The binder covers a surface of strands and loops on a TfoX N-terminal domain-containing protein from Actinomycetes, where nonpolar side chains lie among positive charges and exposed backbone.

Target sequence: MAYDEDLAGRVRESLGGVPDVTEKRMFGGLAFLVGGAMAVAVSGSGGLMVRCAPAVADQLVERDGVARMVMQGRELAGWVLVDPAVLHDEPGMDEYVAAGLAAARAA

Starting minibinder, 93 residues: SNGLPNEYQVTLTEKADSPGKPMRPVGVDVERDEDDPDKYDVTLMFEAKDKKGENQVREINLGLIKEKDLRKAIEDALKDWPNVEIEIEPVPN

Here is the predicted structure of the unmutated complex.
């Protein structure tokens, strides 16, 4: 399954200037690792997976288009899934990528 | 394409609780390698508590695994969770 290459390009741009970013095929899409820890991923099923601290996740899931990431019928601790529909503005994209970056650095 | 799927879906089913384990398996990602189309990059995901007591997902990469060896590699990696049933199915291309 192909992933949204335009979304991946936007994530890559938002991470511009961050050291130690690598990319890896995961989740049917593309994961962005910072210092070897996953920060965000473009899901093959659509949307942006974002690692975040538990308190941050609790705040983010109150927003339209943001849900806890579910895997194997269970909520994945410290991850949210952001609907592409709410990622079209630049401040929204940068905010989610920043959350993923902060969480990856704390990991 | 050599006719192999680009991805396998791995379903984990707990047949009974496994209390007292420091980590709990929550997922397995299986993606065909871009450079070696006969092999798959396999990553296990476990839920464990961090130093602050918060649940976090930890990733353990098993490396590149030949298609024929996927089941055994995953079963071996999860041998400490005998109550977890493993199903592996190709994802349609």
């Amino acid at each position: 399954m192909a992933y949204d290459e335009d979304l991946a390009g936007r994530v890559r741009e938002s991470l511009g200037g961050v050291p130690d970013v690598t990319e890896k095929r995961m989740f049917g899409g593309l994961a962005f690792l910072v210092g070897g820890a996953m920060a965000v991923a473009v899901s093959g099923s659509g949307g942006l997976m974002v690692r975040c601290a538990p308190a941050v996740a609790d705040q983010l899931v109150e927003r339209d288009g943001v849900a806890r990431m579910v895997m194997q019928g269970r909520e994945l601790a410290g991850w949210v899934l952001v609907d592409p529909a709410v990622l079209h503005d630049e401040p929204g994209m940068d905010e989610y990528v920043a959350a993923g970056l902060a969480a990856a650095r704390a990991a | 394409s050599n006719g192999l799927p680009n991805e396998y879906q791995v379903t984990l089913t707990e047949k009974a609780d496994s209390p007292g384990k420091p980590m709990r398996p929550v997922g397995v990602d299986v993606e065909r390698d871009e450079d070696d189309p006969d092999k798959y990059d396999v990553t296990l995901m476990f839920e464990a508590k961090d130093k602050k007591g918060e649940n976090q997902v930890r990733e353990i990469n098993l490396g590149l695994i030949k298609e024929k060896d996927l089941r055994k590699a995953i079963e071996d990696a999860l041998k400490d969770w005998p109550n977890v049933e493993i199903e592996i199915e190709p994802v349609p291309n």

All structures and binding effects described here are computed, not measured. Each variant is built on and compared with the working design, the best so far.

## Position 29

What does p.Asp29Ser do in the binder's second strand?

Prediction: Binding is much stronger, and the replacement is kept. Serine preserves aspartate's packing against target Met26 and its hydrogen bond to the Phe27 backbone, and adds packing against Phe27. Binder Arg32 gains a backbone hydrogen bond to target Arg25, although binder Glu59 loses its salt bridge to target Arg51. A small, uncharged polar group probably fits better here.

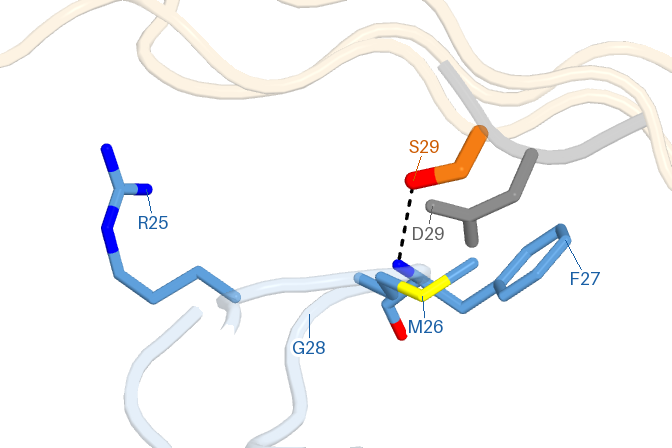
The p.Asp29Ser site, with the old side chain gray, the new one orange, and target Arg25, Met26, Phe27 and Gly28 blue. The close-ups each come from a single predicted structure, whose polar contacts are dashed; some don't hold up in repeat predictions, and the text doesn't count them.

## Position 57

How does p.Val57Thr fare in the fourth strand?

Prediction: Computed binding is far weaker, so valine stays. It rests against target Leu76, whereas the threonine variant cannot be placed reliably. Exchanging a methyl group for a hydroxyl may be costly in this setting.

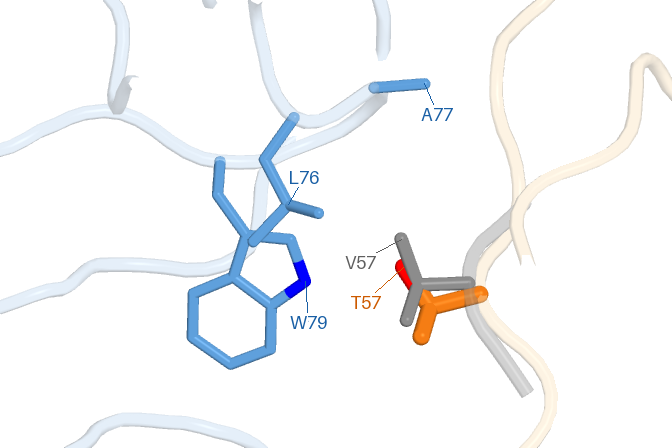
The p.Val57Thr variant overlaid on the earlier pose, with target Leu76, Ala77 and Trp79.

## Position 14

What follows from p.Glu14Ile in the first strand?

Prediction: Weaker binding is expected, and glutamate remains. Its salt bridge with target Arg74 gives way to a glancing contact, and binder Glu54 stops packing against target Pro54. The lost charge pairing is a likely cause.

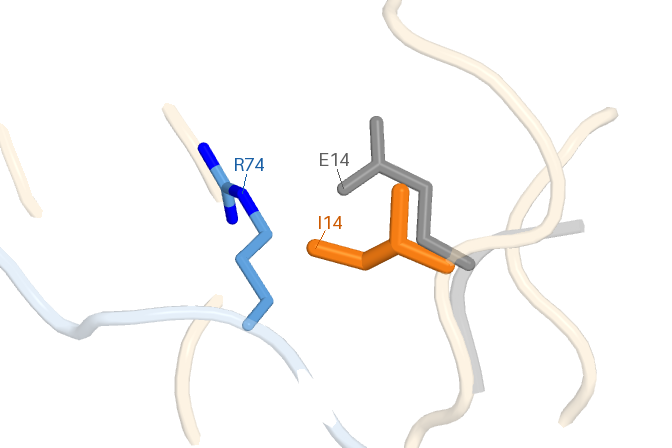
The p.Glu14Ile site beside target Arg74, with the old binder overlaid on the new pose.

## Position 7

And p.Glu7Arg, in the same strand?

Prediction: Modelled binding is stronger, and arginine joins the working design. It packs against target Gly28, whose backbone the glutamate hydrogen-bonds. That exchange does not readily explain the gain.

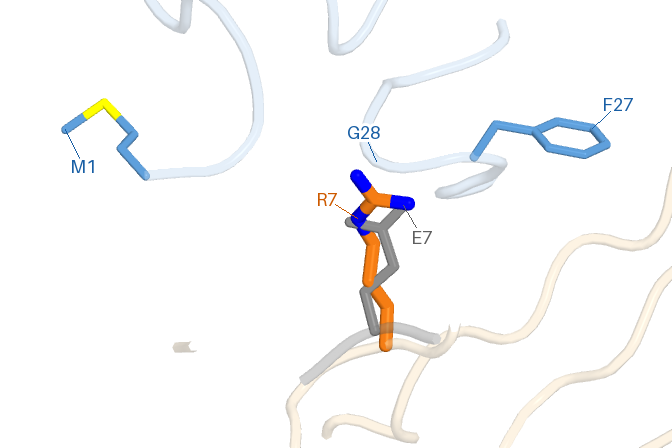
The p.Glu7Arg replacement with target Met1, Phe27 and Gly28.

## Position 56

Does p.Gln56Pro, in the loop before the fourth strand, matter?

Prediction: Binding is about the same, so the working design stands. Glutamine only grazes target Arg51, while proline nestles against target Pro54, Ala77 and Gly78. Losses elsewhere, including binder Val57's backbone hydrogen bond to target Arg51, may offset the new packing.

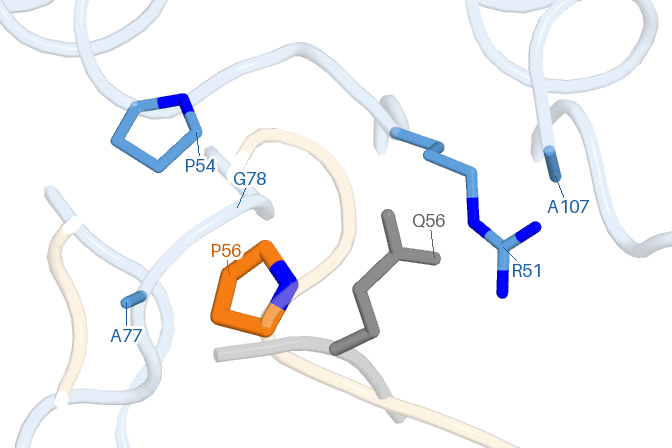
The p.Gln56Pro replacement among target Arg51, Pro54, Ala77 and Gly78.

## Position 57 again

What does p.Val57Thr do now that the binder carries Arg7?

Prediction: It again makes computed binding much weaker and is set aside. Threonine still touches target Leu76 and hydrogen-bonds the Ala77 backbone, but lacks valine's packing against target Trp79 and backbone hydrogen bond to Arg51. With this neighboring loop, the hydroxyl may pull the strand out of position.

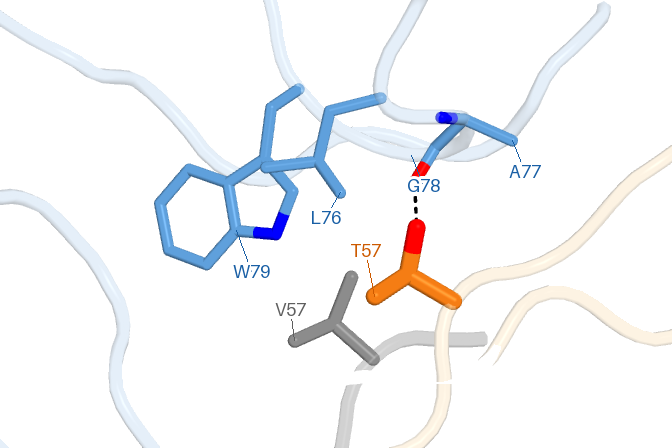
The p.Val57Thr replacement with target Leu76, Ala77, Gly78 and Trp79.

## Position 45

How does the third strand respond to p.Met45Arg?

Prediction: Far weaker binding is expected, and methionine stays. It lies against target Met26 and Phe27, while the arginine variant has no dependable placement. A charge probably suits this nonpolar patch poorly.

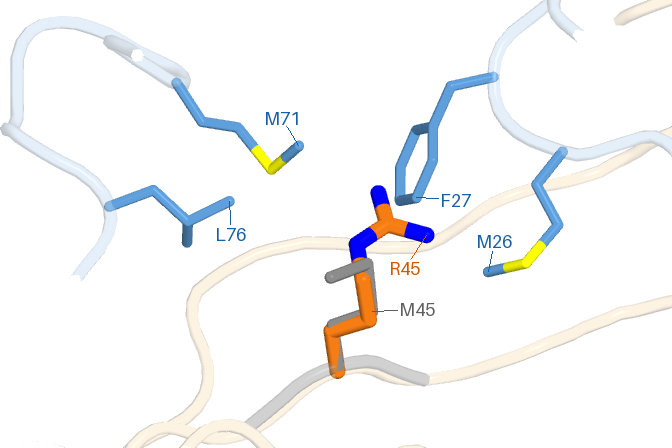
The p.Met45Arg variant overlaid on the earlier pose, with target Met26, Phe27, Met71 and Leu76.

## Position 28

What comes of p.Val28Leu in the second strand?

Prediction: Binding is much weaker, so valine is retained. Both side chains merely brush target Phe27, but binder Glu31 and Arg32 lose polar links to target Arg25, as does binder Thr43 to target Lys24. The extra bulk may shift the binder's sheet.

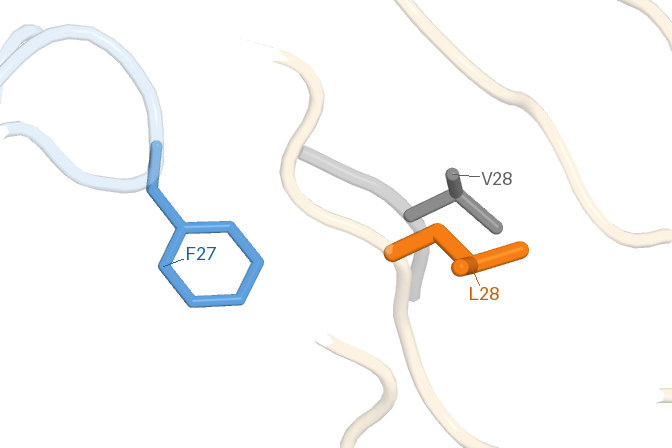
The p.Val28Leu replacement near target Phe27.

## Positions 11 and 41

What is the effect of p.Thr11Asn/p.Asp41Tyr, in the first and third strands?

Prediction: The pair gives much weaker modelled binding and is dropped. Binder position 11 hardly meets target Gln72 either way. Tyrosine forfeits aspartate's salt bridge to target Lys24 and finds no lasting partner. That loss is a plausible cause, but neither replacement is tested alone.

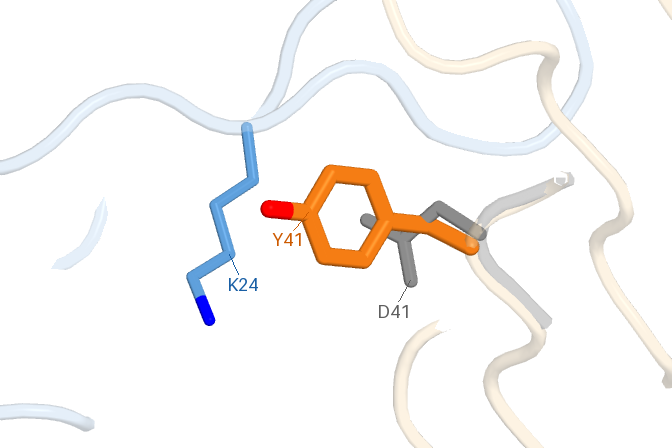
The p.Asp41Tyr replacement near target Lys24.

## Positions 56 and 57

What happens with p.Gln56Pro/p.Val57Thr, where loop meets fourth strand?

Prediction: Binding is stronger, and both are carried forward. Proline again sits against target Pro54, Ala77 and Gly78. Threonine now keeps the backbone hydrogen bond to target Arg51, packs against that residue and hydrogen-bonds target Trp79. Neither replacement helps alone, suggesting that proline's rigid ring shapes the loop so the hydroxyl finds a useful partner.

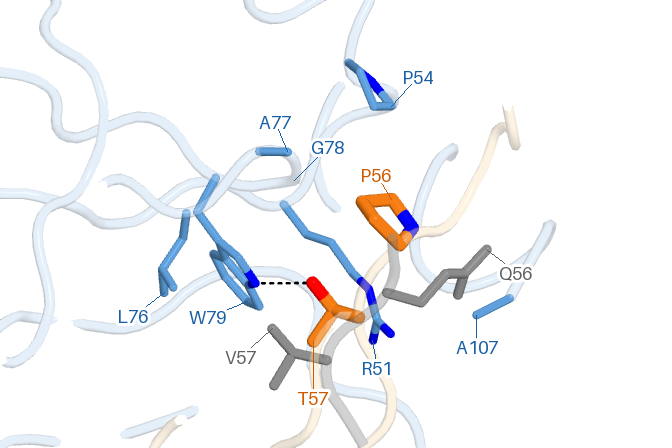
The p.Gln56Pro/p.Val57Thr pair with target Arg51, Pro54, Ala77, Gly78 and Trp79.

## Position 31

How does p.Glu31Ile perform in the second strand?

Prediction: Computed binding is far weaker, so glutamate stays. Isoleucine preserves packing against target Arg25 and Met26, but cannot form the salt bridge to Arg25 or the hydrogen bonds to the target backbone at Phe27 and Gly28. Packing alone apparently cannot replace this polar network.

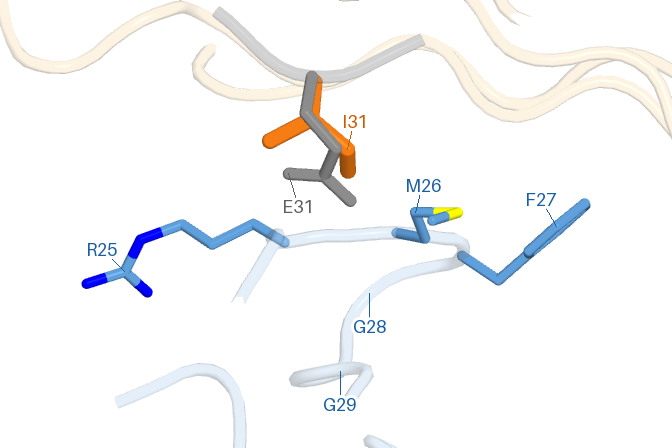
The p.Glu31Ile replacement beside target Arg25 through Gly29.

## Positions 34 and 56

What about two loop replacements, p.Glu34Pro/p.Pro56Asn?

Prediction: Much weaker binding is expected, and neither is kept. The variant removes both the glutamate that pairs with target Arg25 and the proline beside target Pro54, Ala77 and Gly78. No reliable complex emerges, and the two effects cannot be separated.

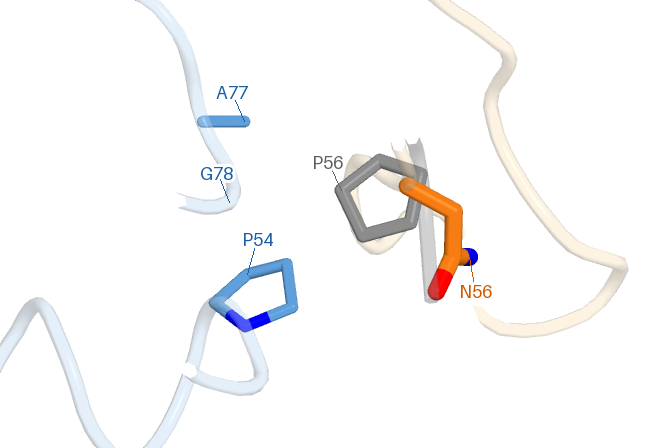
The p.Pro56Asn site overlaid on the earlier pose, with target Pro54, Ala77 and Gly78.

## Position 12

Does p.Leu12Thr in the first strand make a difference?

Prediction: Binding is essentially unchanged, and leucine remains. Threonine keeps the backbone hydrogen bond to target Gln72 and adds one through its side chain. Binder Val26 gains a backbone bond to the same residue as binder Val10 loses one, so the changes may cancel.

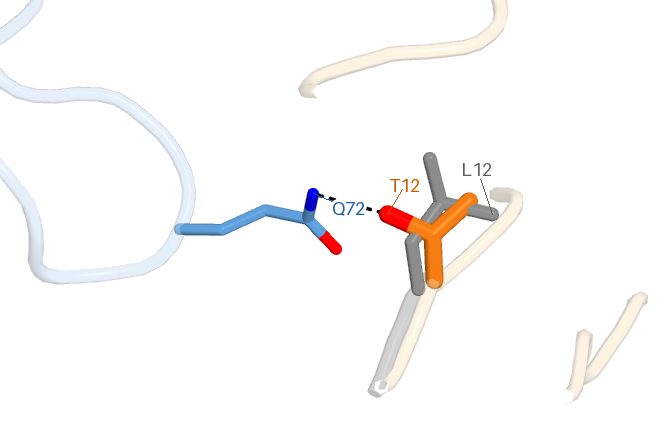
The p.Leu12Thr replacement beside target Gln72.

## Position 55

What does the loop replacement p.Asn55Asp bring?

Prediction: Modelled binding holds about level, so asparagine stays. Its hydrogen bond to target Arg51 becomes a salt bridge, and packing against target Ala107 persists. The cost of stripping water from a charge may offset the added attraction.

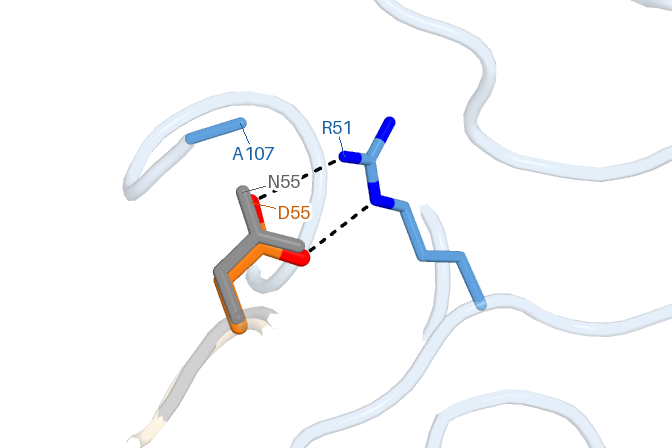
The p.Asn55Asp replacement with target Arg51 and Ala107.

## Position 29 again

How does p.Ser29Ile compare in the second strand?

Prediction: Binding is weaker, and serine is retained. Isoleucine still lies against target Met26 and Phe27 but loses the hydrogen bond to the Phe27 backbone. Binder Glu31 also loses its salt bridge to target Arg25. This again suggests a preference for a small, neutral hydrogen-bonding group.

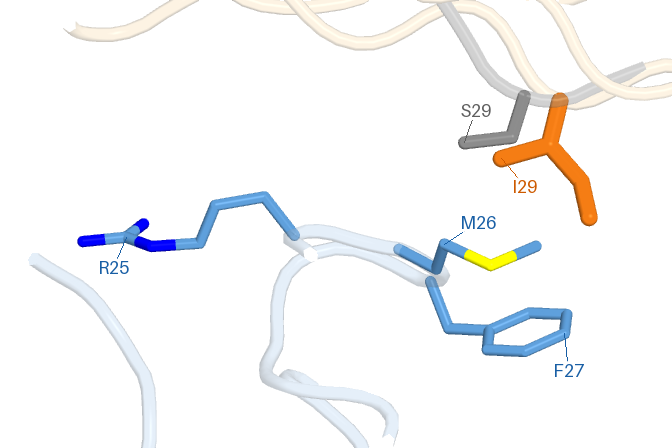
The p.Ser29Ile replacement with target Arg25, Met26 and Phe27.

## Position 28 again

What does an aromatic ring, p.Val28Tyr, do in that strand?

Prediction: It leaves computed binding much weaker, so valine stays. Tyrosine only skims target Phe27 and Gln72, and the contacts explain little. Since leucine also fares badly, larger side chains may disturb the binder's own packing.

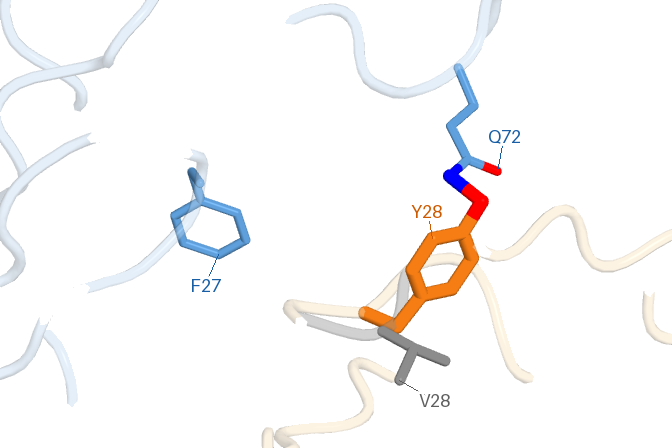
The p.Val28Tyr replacement near target Phe27 and Gln72.

## Position 54

What follows a charge reversal in a loop, p.Glu54Arg?

Prediction: Binding is far weaker, and the variant is discarded. Glutamate has only marginal contact with target Ala53 and Pro54, and the arginine variant cannot be positioned with confidence. Repulsion from the target's positive charges is possible, but the contacts do not establish it.

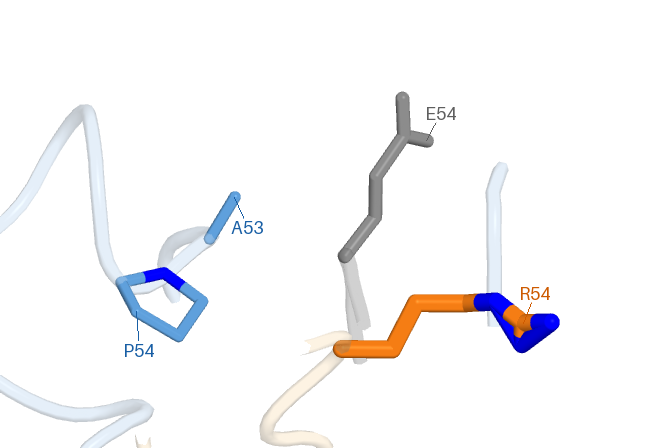
The p.Glu54Arg variant overlaid on the earlier pose, with target Ala53 and Pro54.

## Position 58

And the opposite reversal, p.Arg58Glu, in the fourth strand?

Prediction: Expected binding is much weaker here too, so arginine remains. It scarcely reaches target Arg51, yet the glutamate variant yields no trustworthy pose. Direct contacts leave this unexplained.

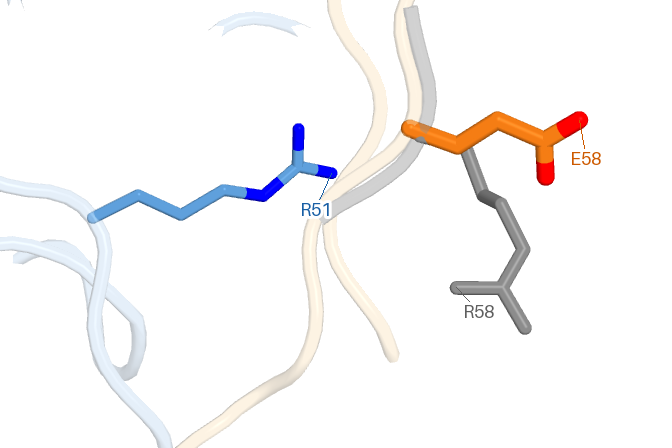
The p.Arg58Glu variant overlaid on the earlier pose, with target Arg51.

## Position 43

How does p.Thr43Phe fare in the third strand?

Prediction: Modelled binding is much the same, and threonine stays. Both residues touch target Met26, while the ring trades a hydrogen bond to target Lys24 for packing against it, apparently an even exchange.

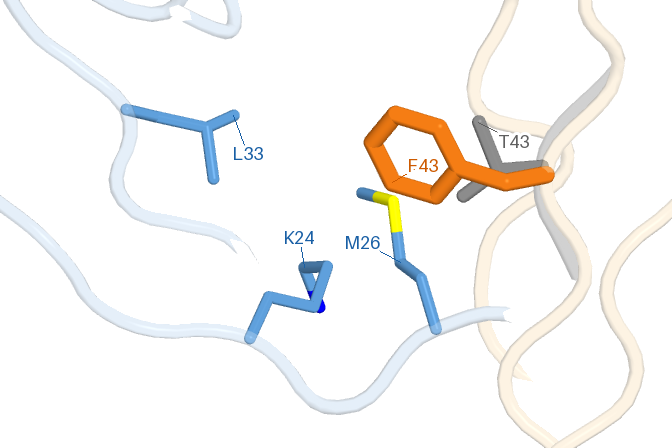
The p.Thr43Phe replacement with target Lys24, Met26 and Leu33.

## What the target wants

The best design is p.Glu7Arg/p.Asp29Ser/p.Gln56Pro/p.Val57Thr. Its predicted binding is much stronger than the starting design's, and its interface is modelled with confidence.

Final sequence: SNGLPNRYQVTLTEKADSPGKPMRPVGVSVERDEDDPDKYDVTLMFEAKDKKGENPTREINLGLIKEKDLRKAIEDALKDWPNVEIEIEPVPN

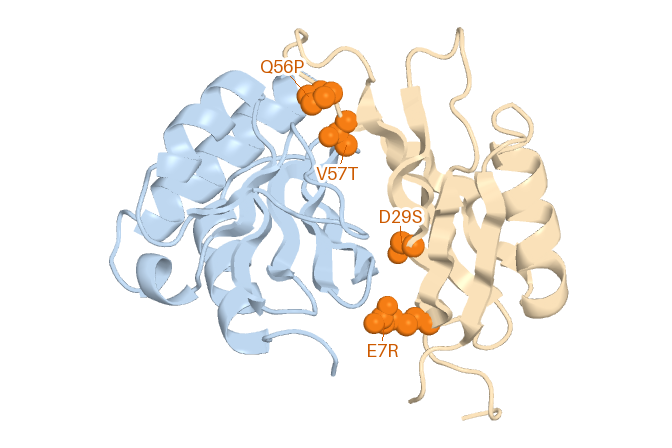
The whole final complex, with the target pale blue, the binder pale orange and the side chains that differ from the start as orange spheres.

Along target Lys24 to Gly28, the predictions favor a small, neutral hydrogen-bonding side chain at binder position 29, glutamate at 31, nonpolar methionine at 45, and arginine over glutamate at 7. Acidic groups at binder positions 14, 34 and 41 appear to suit target Arg74, Arg25 and Lys24, though the evidence for 34 and 41 comes only from paired replacements. Around target Arg51, Pro54 and Trp79, the predictions favor binder Pro56 and Thr57 together.

In the binder, they disfavor Thr57 without that proline, larger side chains at 28, isoleucine at 14, 29 or 31, arginine at 45, and charge reversal at 54 or 58. Binder positions 12, 43 and 55 tolerate the replacements tried, with no predicted gain.